The target is cell division protein ZapA from Nitrososphaerota, possibly a single domain of it.

Target sequence: MITKQITVNGNTYKVILTDQVISYVNSLKRLYENTSYEDPETFEQVSSEIAATVGEIATAIDPPADEGDLDGIIQEIIRSVDSRAAEMEQQLSKSRSSR

Starting antibody Fv, numbered sequentially along each chain: VH: QVQLVQSGAEVKKPGASVKVSCKASGYTFTSPAMNWVRQATGQGLEWMGWMESIQGITGYAQKFQGRVTMTRNTSISTAYMELSSLRSEDTAVYYCARDLVGPDTYDYIGMAVWGQGTTVTVSS VL: QSVLTQPPSVSAAPGQKVTISCSGSSSISRGFYVYWYQQLPGTAPKLLIYSNNKRPSGIPDRFSGSKSGTSATLGITGLQTGDEADYYCGTWGSSGKIYFVFGGGTKLTVL

In silico complex, binder last:
């Protein structure tokens, strides 16, 4: 597991990238990939689902996020999950090619 | 307890651009989008567009398409609206308004938190 | 884009009831949710009603909303002089992408 330190508005937060946090981040990304902004009822429903998923991720932030900071923290968590996945893929590719 | 604090009043000449900032402060619940709404003196409310909070996807009202740009800097919790090619009819109060969802049920509530407004005057 | 039509003004005495209508041929008839905003003089708008008939926390129950067919209604009972304001309905619409539209507004005078 990896601990990330995130600074937003001069405030410092700690997040542990557990499997559960990574799972919620991946769910959040799928919601955005599948969202159509063409239909108001779908927009409202998906907005509710995004907020619920963000709420789950937010429970992993220490100390609890100042809500003015939350959007910035979530953005950095998403970047951290993406960077970790990219690093793991690179390491696996290197390991396979060095036989 | 969340407040949206907007930048101060602006006086501009026709043809110029204006960029209004909107900073979130205090505590609030998770927001799906930031909206921008304007109001000319003695007139009604006019929605200009929105920007989605996480990926920064934007939707602009057709009237402003090509003249408005909405951006953000998430590290300082600040949204921006820039309106170019200003005309006298762009004289208005400009509001940012943040969508909310309910804290327990995550019901979509809509534009529940509003900035104090930024007066933009366009005159020669 | 959709147009939301409201009466330009309404008036009633303190303690009475008033209703404000909002009608639109496409957005409301397609079942989209209606929102209501109060704007006191010199202030930012305040959300009174969301999802046709729900009140945010802190809005007293003398404010009510309803939607039927092609129209929506804001009801205000027990009128107070502090209710004197402009009232706007609003809804999402769609034209390839979603957009929001406000009604023209209704000035409530409490006599």
């Amino acid at each position: 597991m990896i601990t990330k330190q995130i600074t937003v508005n001069g405030n410092t937060y700690k997040v542990i990238l557990t499997d559960q946090v990574i799972s919620y981040v991946n769910s959040l990304k799928r919601l955005y990939e599948n969202t159509s902004y063409e239909d108001p009822e779908t927009f409202e429903q998906v907005s509710s689902e995004i907020a619920a998923t963000v709420g789950e991720i937010a429970t992993a932030i220490d100390p609890p996020a100042d809500e003015g900071d939350l959007d910035g923290i979530i953005q950095e968590i998403i970047r951290s999950v993406d960077s970790r996945a990219a690093e793991m893929e690179q390491q696996l590719s290197k390991s396979r090619s060095s036989r | 307890q969340v407040q949206l604090v907007q930048s101060g009043a602006e006086v501009k000449k026709p043809g110029a651009s204006v960029k209004v900032s909107c900073k979130a402060s205090g505590y609030t619940f998770t927001s799906p989008a930031m909206n921008w709404v304007r109001q000319a003196t003695g007139q009604g409310l006019e929605w200009m567009g929105w920007m989605e909070s996480i990926q920064g996807i934007t939707g602009y009202a057709q009237k402003f398409q090509g003249r408005v740009t909405m951006t953000r800097n998430t590290s300082i919790s600040t949204a921006y609206m820039e309106l170019s090619s200003l005309r006298s009819e762009d004289t208005a109060v400009y509001y940012c308004a943040r969508d909310l969802v309910g804290p327990d049920t995550y019901d979509y509530i809509g534009m529940a938190v509003w900035g104090q407004g930024t007066t933009v005057t366009v005159s020669s | 884009q959709s147009v939301l039509t409201q009466p330009p003004s309404v008036s009633a005495a303190p303690g009475q009831k008033v209703t404000i209508s909002c009608s639109g041929s496409s957005s409301i008839s397609r079942g989209f949710y209606v929102y209501w905003y109060q704007q006191l003089p010199g202030t930012a708008p305040k959300l009174l009603i969301y999802s046709n008939n729900k009140r945010p926390s802190g809005i007293p129950d003398r404010f009510s909303g309803s939607k039927s067919g092609t129209s929506a209604t804001l009801g205000i009972t027990g009128l107070q002089t502090g209710d004197e304001a402009d009232y706007y309905c609003g809804t999402w619409g769609s034209s390839g992408k979603i957009y929001f539209v406000f009604g023209g507004g209704t000035k409530l005078t409490v006599l």

All structures and binding effects described here are computed predictions, and none has been checked by experiment.

## Candidate 1: VL W92V and I98M

Both edits fall in CDR-L3. W92 rests against target P40 and F43, while I98 contacts target Y37 through P40 and F43, and forms a backbone hydrogen bond with Y37. The predicted effect is negative. The complex cannot be modeled reliably, and neither edit can be blamed alone.

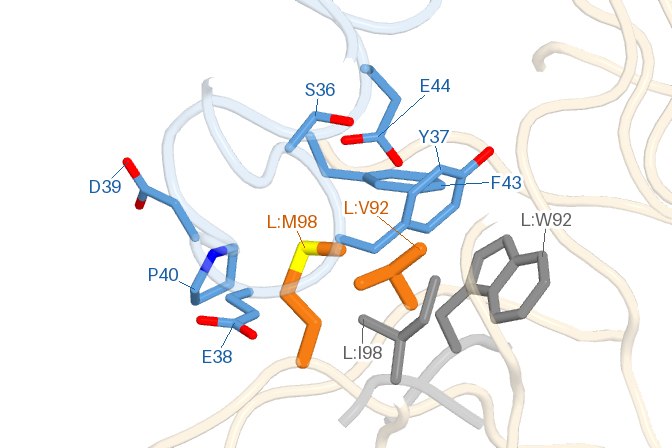
VL W92V and I98M near target Y37, P40 and F43, with old side chains gray, new ones orange and target residues blue. Here and below, any dashes link polar atoms that lie close in one sampled model; some don't hold up in repeat predictions, and the text doesn't count them.

## Candidate 2: VL I98K

Lysine replaces the isoleucine lying along target Y37 through P40 and F43. The calculation disfavors it and gives no dependable binding position. Despite the acidic target residues E38 and D39, this spot probably suits a branched, nonpolar side chain better than a charged one.

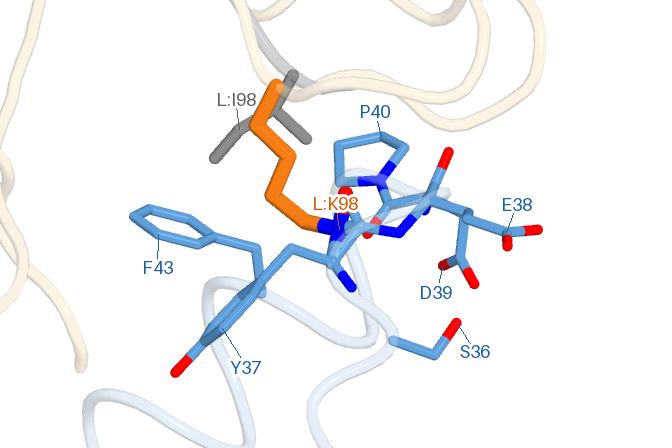
VL I98K beside target Y37, E38, D39, P40 and F43.

## Candidate 3: VH I54E

In CDR-H2, I54 leans on target Y32 and makes a backbone hydrogen bond to target Q75. Glutamate brings a large predicted loss. Its contacts are uncertain, but burying a carboxylate against an aromatic ring, near target D71, is likely costly.

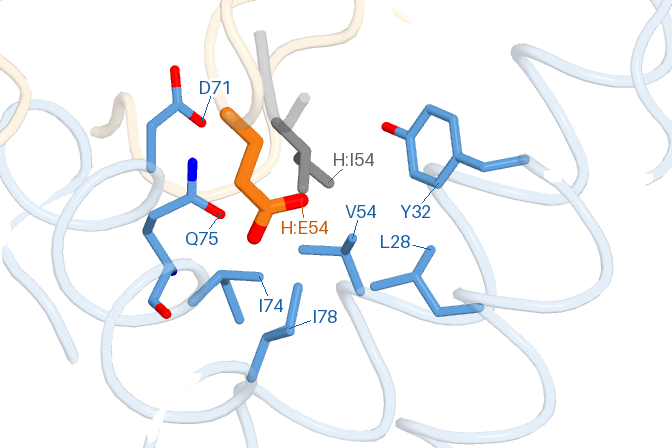
VH I54E, overlaid on the baseline pose, near target Y32, D71 and Q75.

## Candidate 4: VH Y27N

This edit shrinks a CDR-H1 tyrosine that only grazes target E67. The predicted effect is positive, and Y27N enters the baseline. Asparagine makes the same marginal contact, so the contacts do not explain the gain.

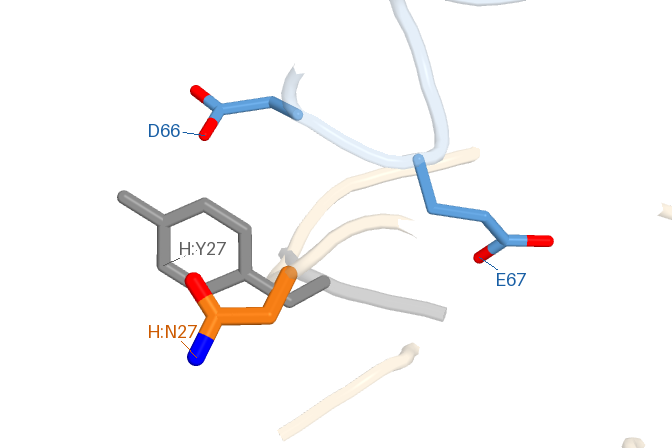
VH Y27N next to target D66 and E67.

## Candidate 5: VH Y108L and VL I98V

Y108 in CDR-H3 lies against target F43, E44 and S47, with a backbone hydrogen bond to S48. VL I98 lines target Y37 through P40 and F43. The pair is strongly disfavored by the calculation, and no reliable pose emerges. Two smaller side chains may leave the surface around target F43 poorly covered.

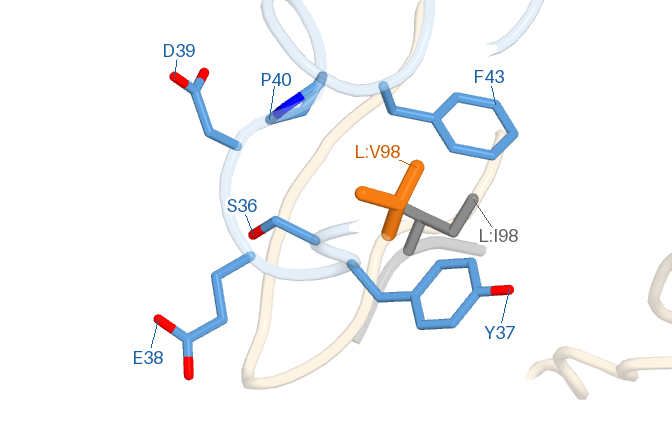
VL I98V beside target Y37, P40 and F43.

## Candidate 6: VL G93I

A branched side chain is added at a CDR-L3 glycine that just reaches target P40. The result is a predicted loss. The binding position is unresolved, though the loop may need glycine's small size or backbone freedom.

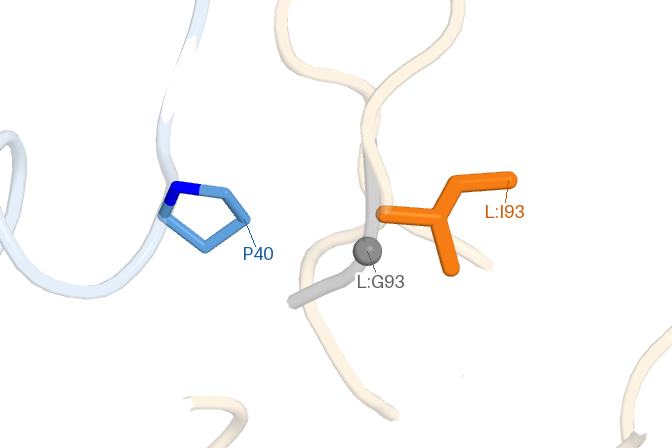
VL G93I near target P40.

## Candidate 7: VH F29H and VL W92N

Polar residues replace F29 in CDR-H1, which contacts target E67, and W92, which covers target P40 and F43. The predicted effect is strongly negative, with no trustworthy model of the complex. Losing the tryptophan's broad ring may contribute, as in candidate 1, but neither candidate isolates it.

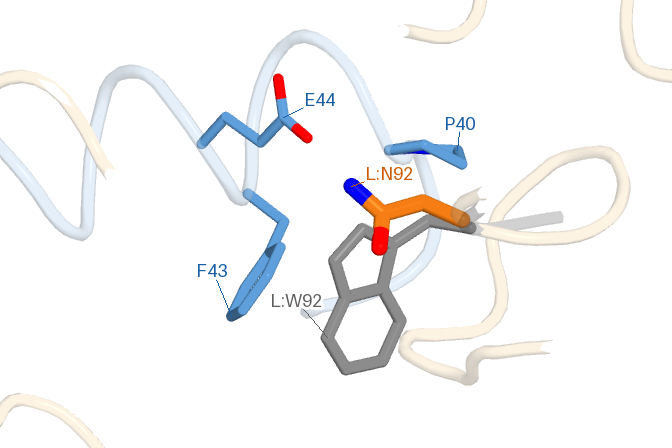
VL W92N, overlaid on the baseline pose, near target P40, F43 and E44.

## Candidate 8: VH F29I

The phenylalanine against target E67 now becomes isoleucine. This is favored by the calculation and joins the baseline. I29 contacts target V54 and makes a backbone hydrogen bond to target D71, while VH I54 loses its bond to target Q75. Pairing one aliphatic side chain with another plausibly seats CDR-H1 better on the helix.

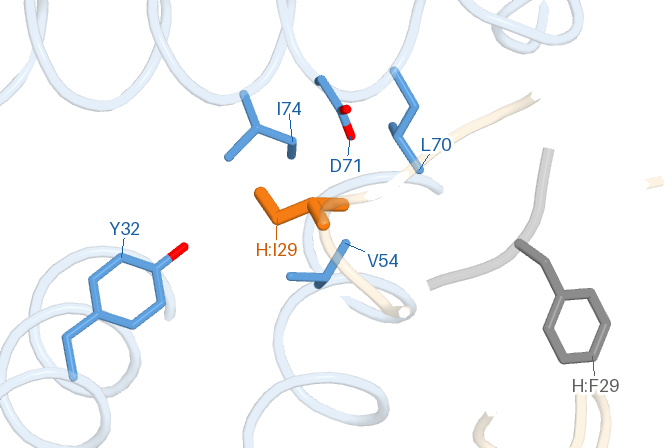
VH F29I near target V54, L70 and D71, with the old binder overlaid on the new pose.

## Candidate 9: VH I29Y and VL Y33W

Both residues grow: I29, which meets target V54 and D71, and Y33 in CDR-L1, which rests on target E44. Together they give a predicted loss. Y29 contacts target G55 and L70 instead, W33 stays on E44, and VH S77 gains a hydrogen bond to target N9. Giving up the I29 contacts may be the cost, although W33 could share responsibility.

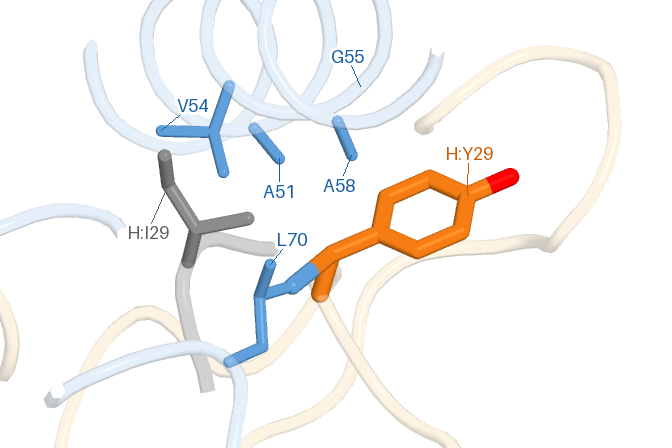
VH I29Y near target V54, G55 and L70, with the old binder overlaid on the new pose.

## Candidate 10: VH Y108F

Only the hydroxyl is removed from the tyrosine that meets target F43, E44, S47 and S48. The predicted loss is large. F108 keeps all those contacts, and VH I54 regains its hydrogen bond to target Q75. The hydroxyl appears to matter in a way the contacts do not reveal.

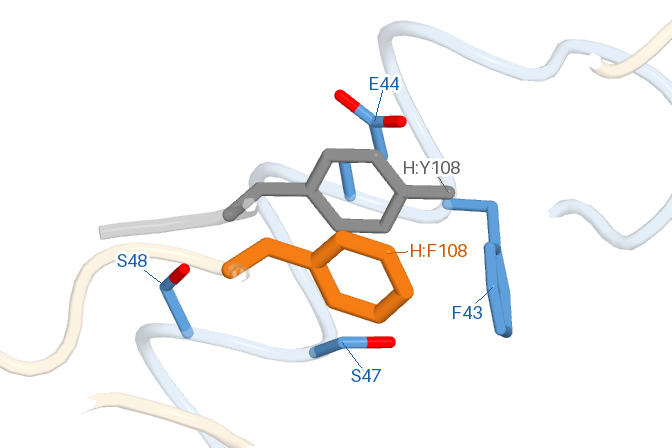
VH Y108F beside target F43, E44, S47 and S48.

## Candidate 11: VH D107Y

Tyrosine replaces a CDR-H3 aspartate that only brushes target S48. The calculation strongly disfavors the edit and cannot place the binder with confidence. D107 may help shape the loop, or there may be no room for a ring.

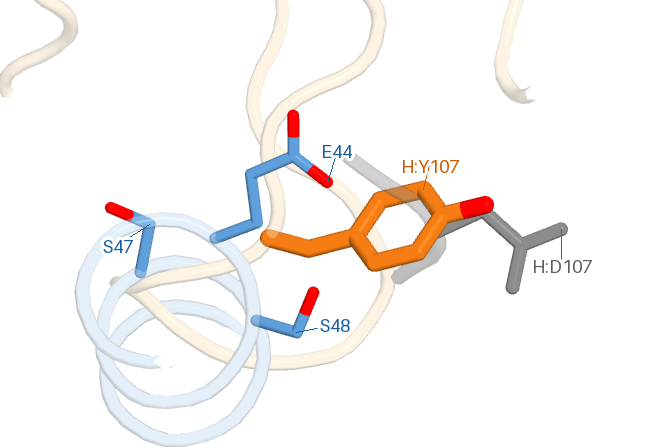
VH D107Y, overlaid on the baseline pose, near target E44, S47 and S48.

## Candidate 12: VH E52R and VL F32E

In the baseline, E52 of CDR-H2 touches and hydrogen-bonds to target Y37, and F32 of CDR-L1 sits against target P40. The pair yields a predicted gain, and both edits are carried forward.

R52 hydrogen-bonds to target Y37 and S47 and lies against Y37, F43 and I50, while VL E32 stays on target P40. VH I54 gains contact with target D71 and Q75, VH I57 moves from target Y37 to T35, and VL Y33 leaves target E44. Arginine's reach and positive charge plausibly suit this acidic target, but its share of the gain is not isolated.

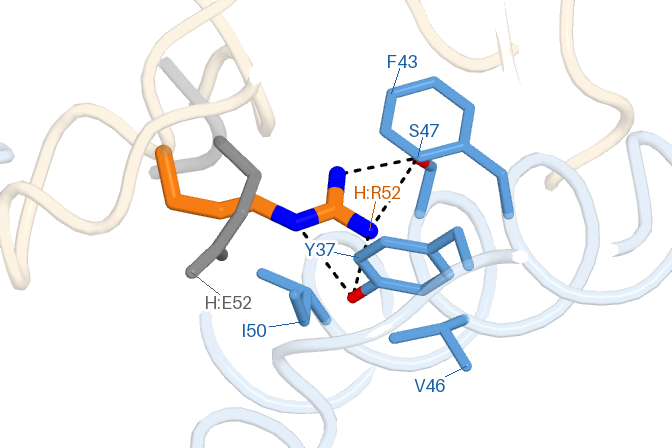
VH E52R near target Y37, F43, S47 and I50, with the old binder overlaid on the new pose.

## Candidate 13: VL G93E

The glycine at the edge of target P40 becomes glutamate. The predicted effect is sharply negative. E93 adds no real contact, VH R52 loses target F43 and its bond to S47, and VH K23 loses its bond to target N9. As with isoleucine, a side chain here may distort CDR-L3.

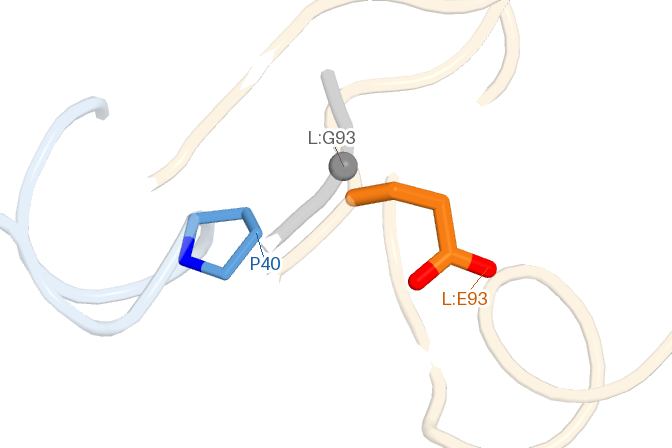
VL G93E near target P40.

## Candidate 14: VH Y108V and VL G93Y

Valine replaces Y108, now resting on target E44 and S47, and tyrosine replaces the glycine skimming target P40. A large predicted loss follows, without a credible pose. Earlier single edits at both positions were disfavored, so either could contribute.

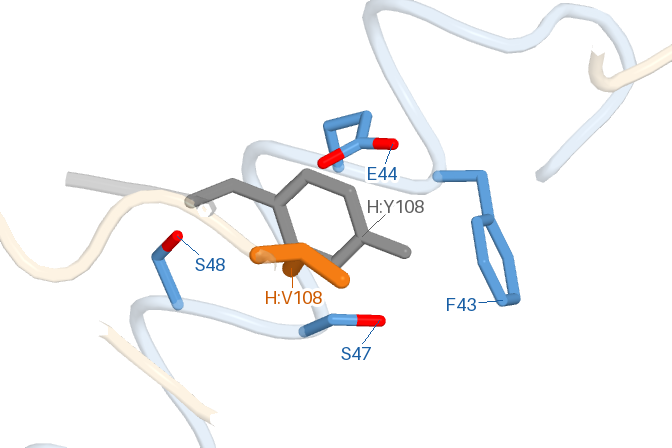
VH Y108V beside target F43, E44, S47 and S48.

## Candidate 15: VH Y108R

Arginine takes the place of the ring against target E44 and S47. The calculation disfavors it. The binder shifts, and R108 contacts target Y37 and F43. VH N27 gains contact with target E67, and VH R52 and S53 with target Y32, but VH W50 and R52 leave target F43 and VH P32 leaves target S47. The new contacts apparently do not make up for the arrangement that tyrosine supports.

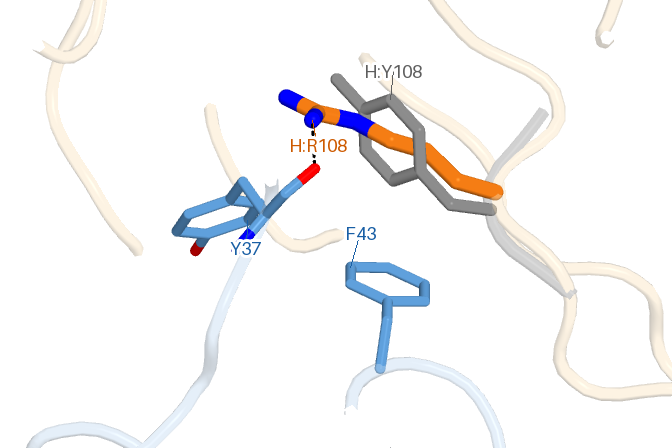
VH Y108R near target Y37 and F43, with the old binder overlaid on the new pose.

## Candidate 16: VH T28F

This edit enlarges a CDR-H1 threonine that contacts target A65. Predicted binding is essentially unchanged, and the baseline keeps threonine. F28 only grazes target D71, and VH T30 loses target A51, so the ring seems to find no useful surface.

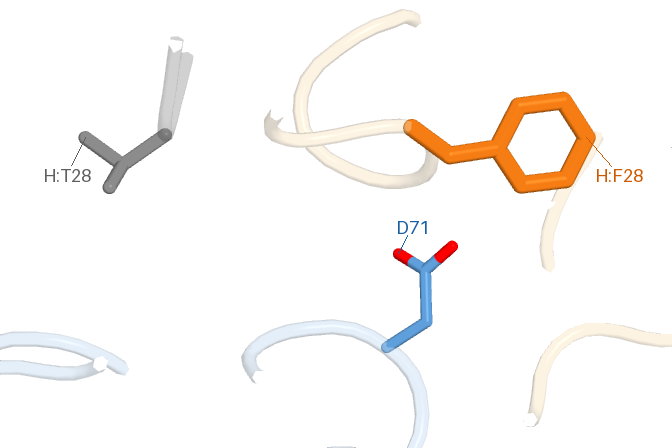
VH T28F near target D71, with the old binder overlaid on the new pose.

## Candidate 17: VH Y106A

Y106 in CDR-H3 covers target A51 and A52 and makes a backbone hydrogen bond to target S48. Trimming it to alanine has a positive predicted effect, and the baseline adopts the edit. The hydrogen bond survives while the ring's contacts vanish. Contacts alone do not explain the gain, though the ring may have crowded the helix.

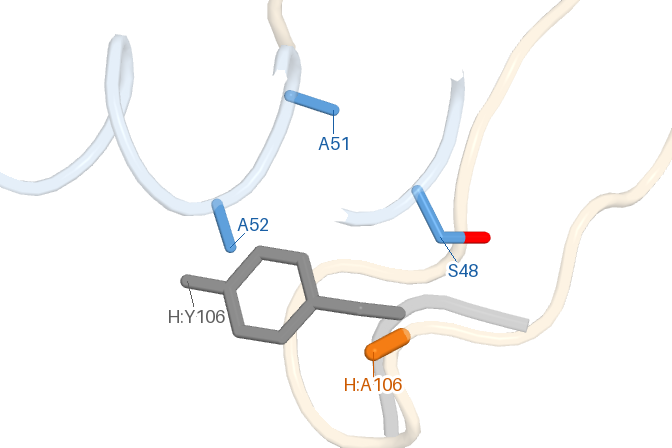
VH Y106A beside target S48, A51 and A52.

## Candidate 18: VH V101W and A106V

Two CDR-H3 residues grow: V101, against target S48 and A51, and A106, bonded through its backbone to S48. The pair is heavily disfavored by the calculation, and its placement is uncertain. Crowding against the helix is a plausible cause, from either edit or both.

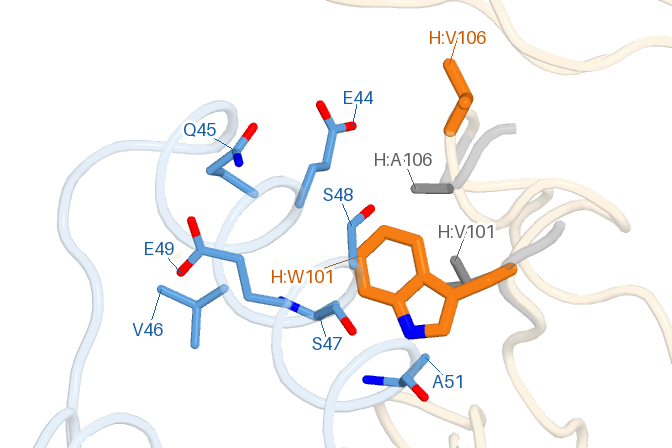
VH V101W and A106V, overlaid on the baseline pose, near target S47, S48 and A51.

## The best design and what the target wants

Candidate 17 is the best design, with a large predicted gain over the start. It carries VH Y27N, F29I, E52R and Y106A, together with VL F32E.

Final sequence: VH: QVQLVQSGAEVKKPGASVKVSCKASGNTITSPAMNWVRQATGQGLEWMGWMRSIQGITGYAQKFQGRVTMTRNTSISTAYMELSSLRSEDTAVYYCARDLVGPDTADYIGMAVWGQGTTVTVSS VL: QSVLTQPPSVSAAPGQKVTISCSGSSSISRGEYVYWYQQLPGTAPKLLIYSNNKRPSGIPDRFSGSKSGTSATLGITGLQTGDEADYYCGTWGSSGKIYFVFGGGTKLTVL

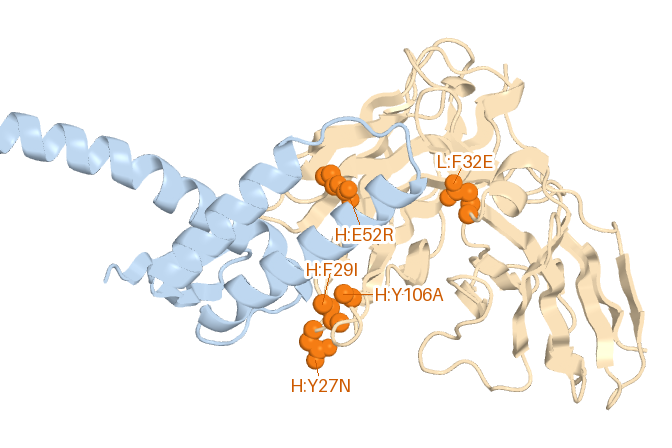
The final complex, with the target pale blue, the binder pale orange and side chains changed from the start as orange spheres.

The predictions favor nonpolar and aromatic cover over target Y37, P40 and F43, supplied in the confidently modeled final complex by VL W92, VL I98 and VH W50. Beside them, the long, cationic VH R52 bridges target Y37 and S47. It is only tested together with VL E32, which sits close to the like charge of target D39 and deserves a separate test.

Along target E44 to V54, the calculation favors tyrosine specifically at VH 108, a small residue at VH 106 and isoleucine at VH 29, with compact VH V101 retained. Hydrophobic VH I54 suits the surface at target Y32 and I74. Polar anchors complete the modeled interface: VH R98 forms a salt bridge with target D71, VL Y35 bonds to target E44, and framework residues VH S75 and S77 bond to target N9.

The predictions argue against lysine at VL 98, glutamate at VH 54, and enlarging VH 101 and 106 together. They also favor leaving VL G93 and VH D107 alone, even though both make little contact with the target.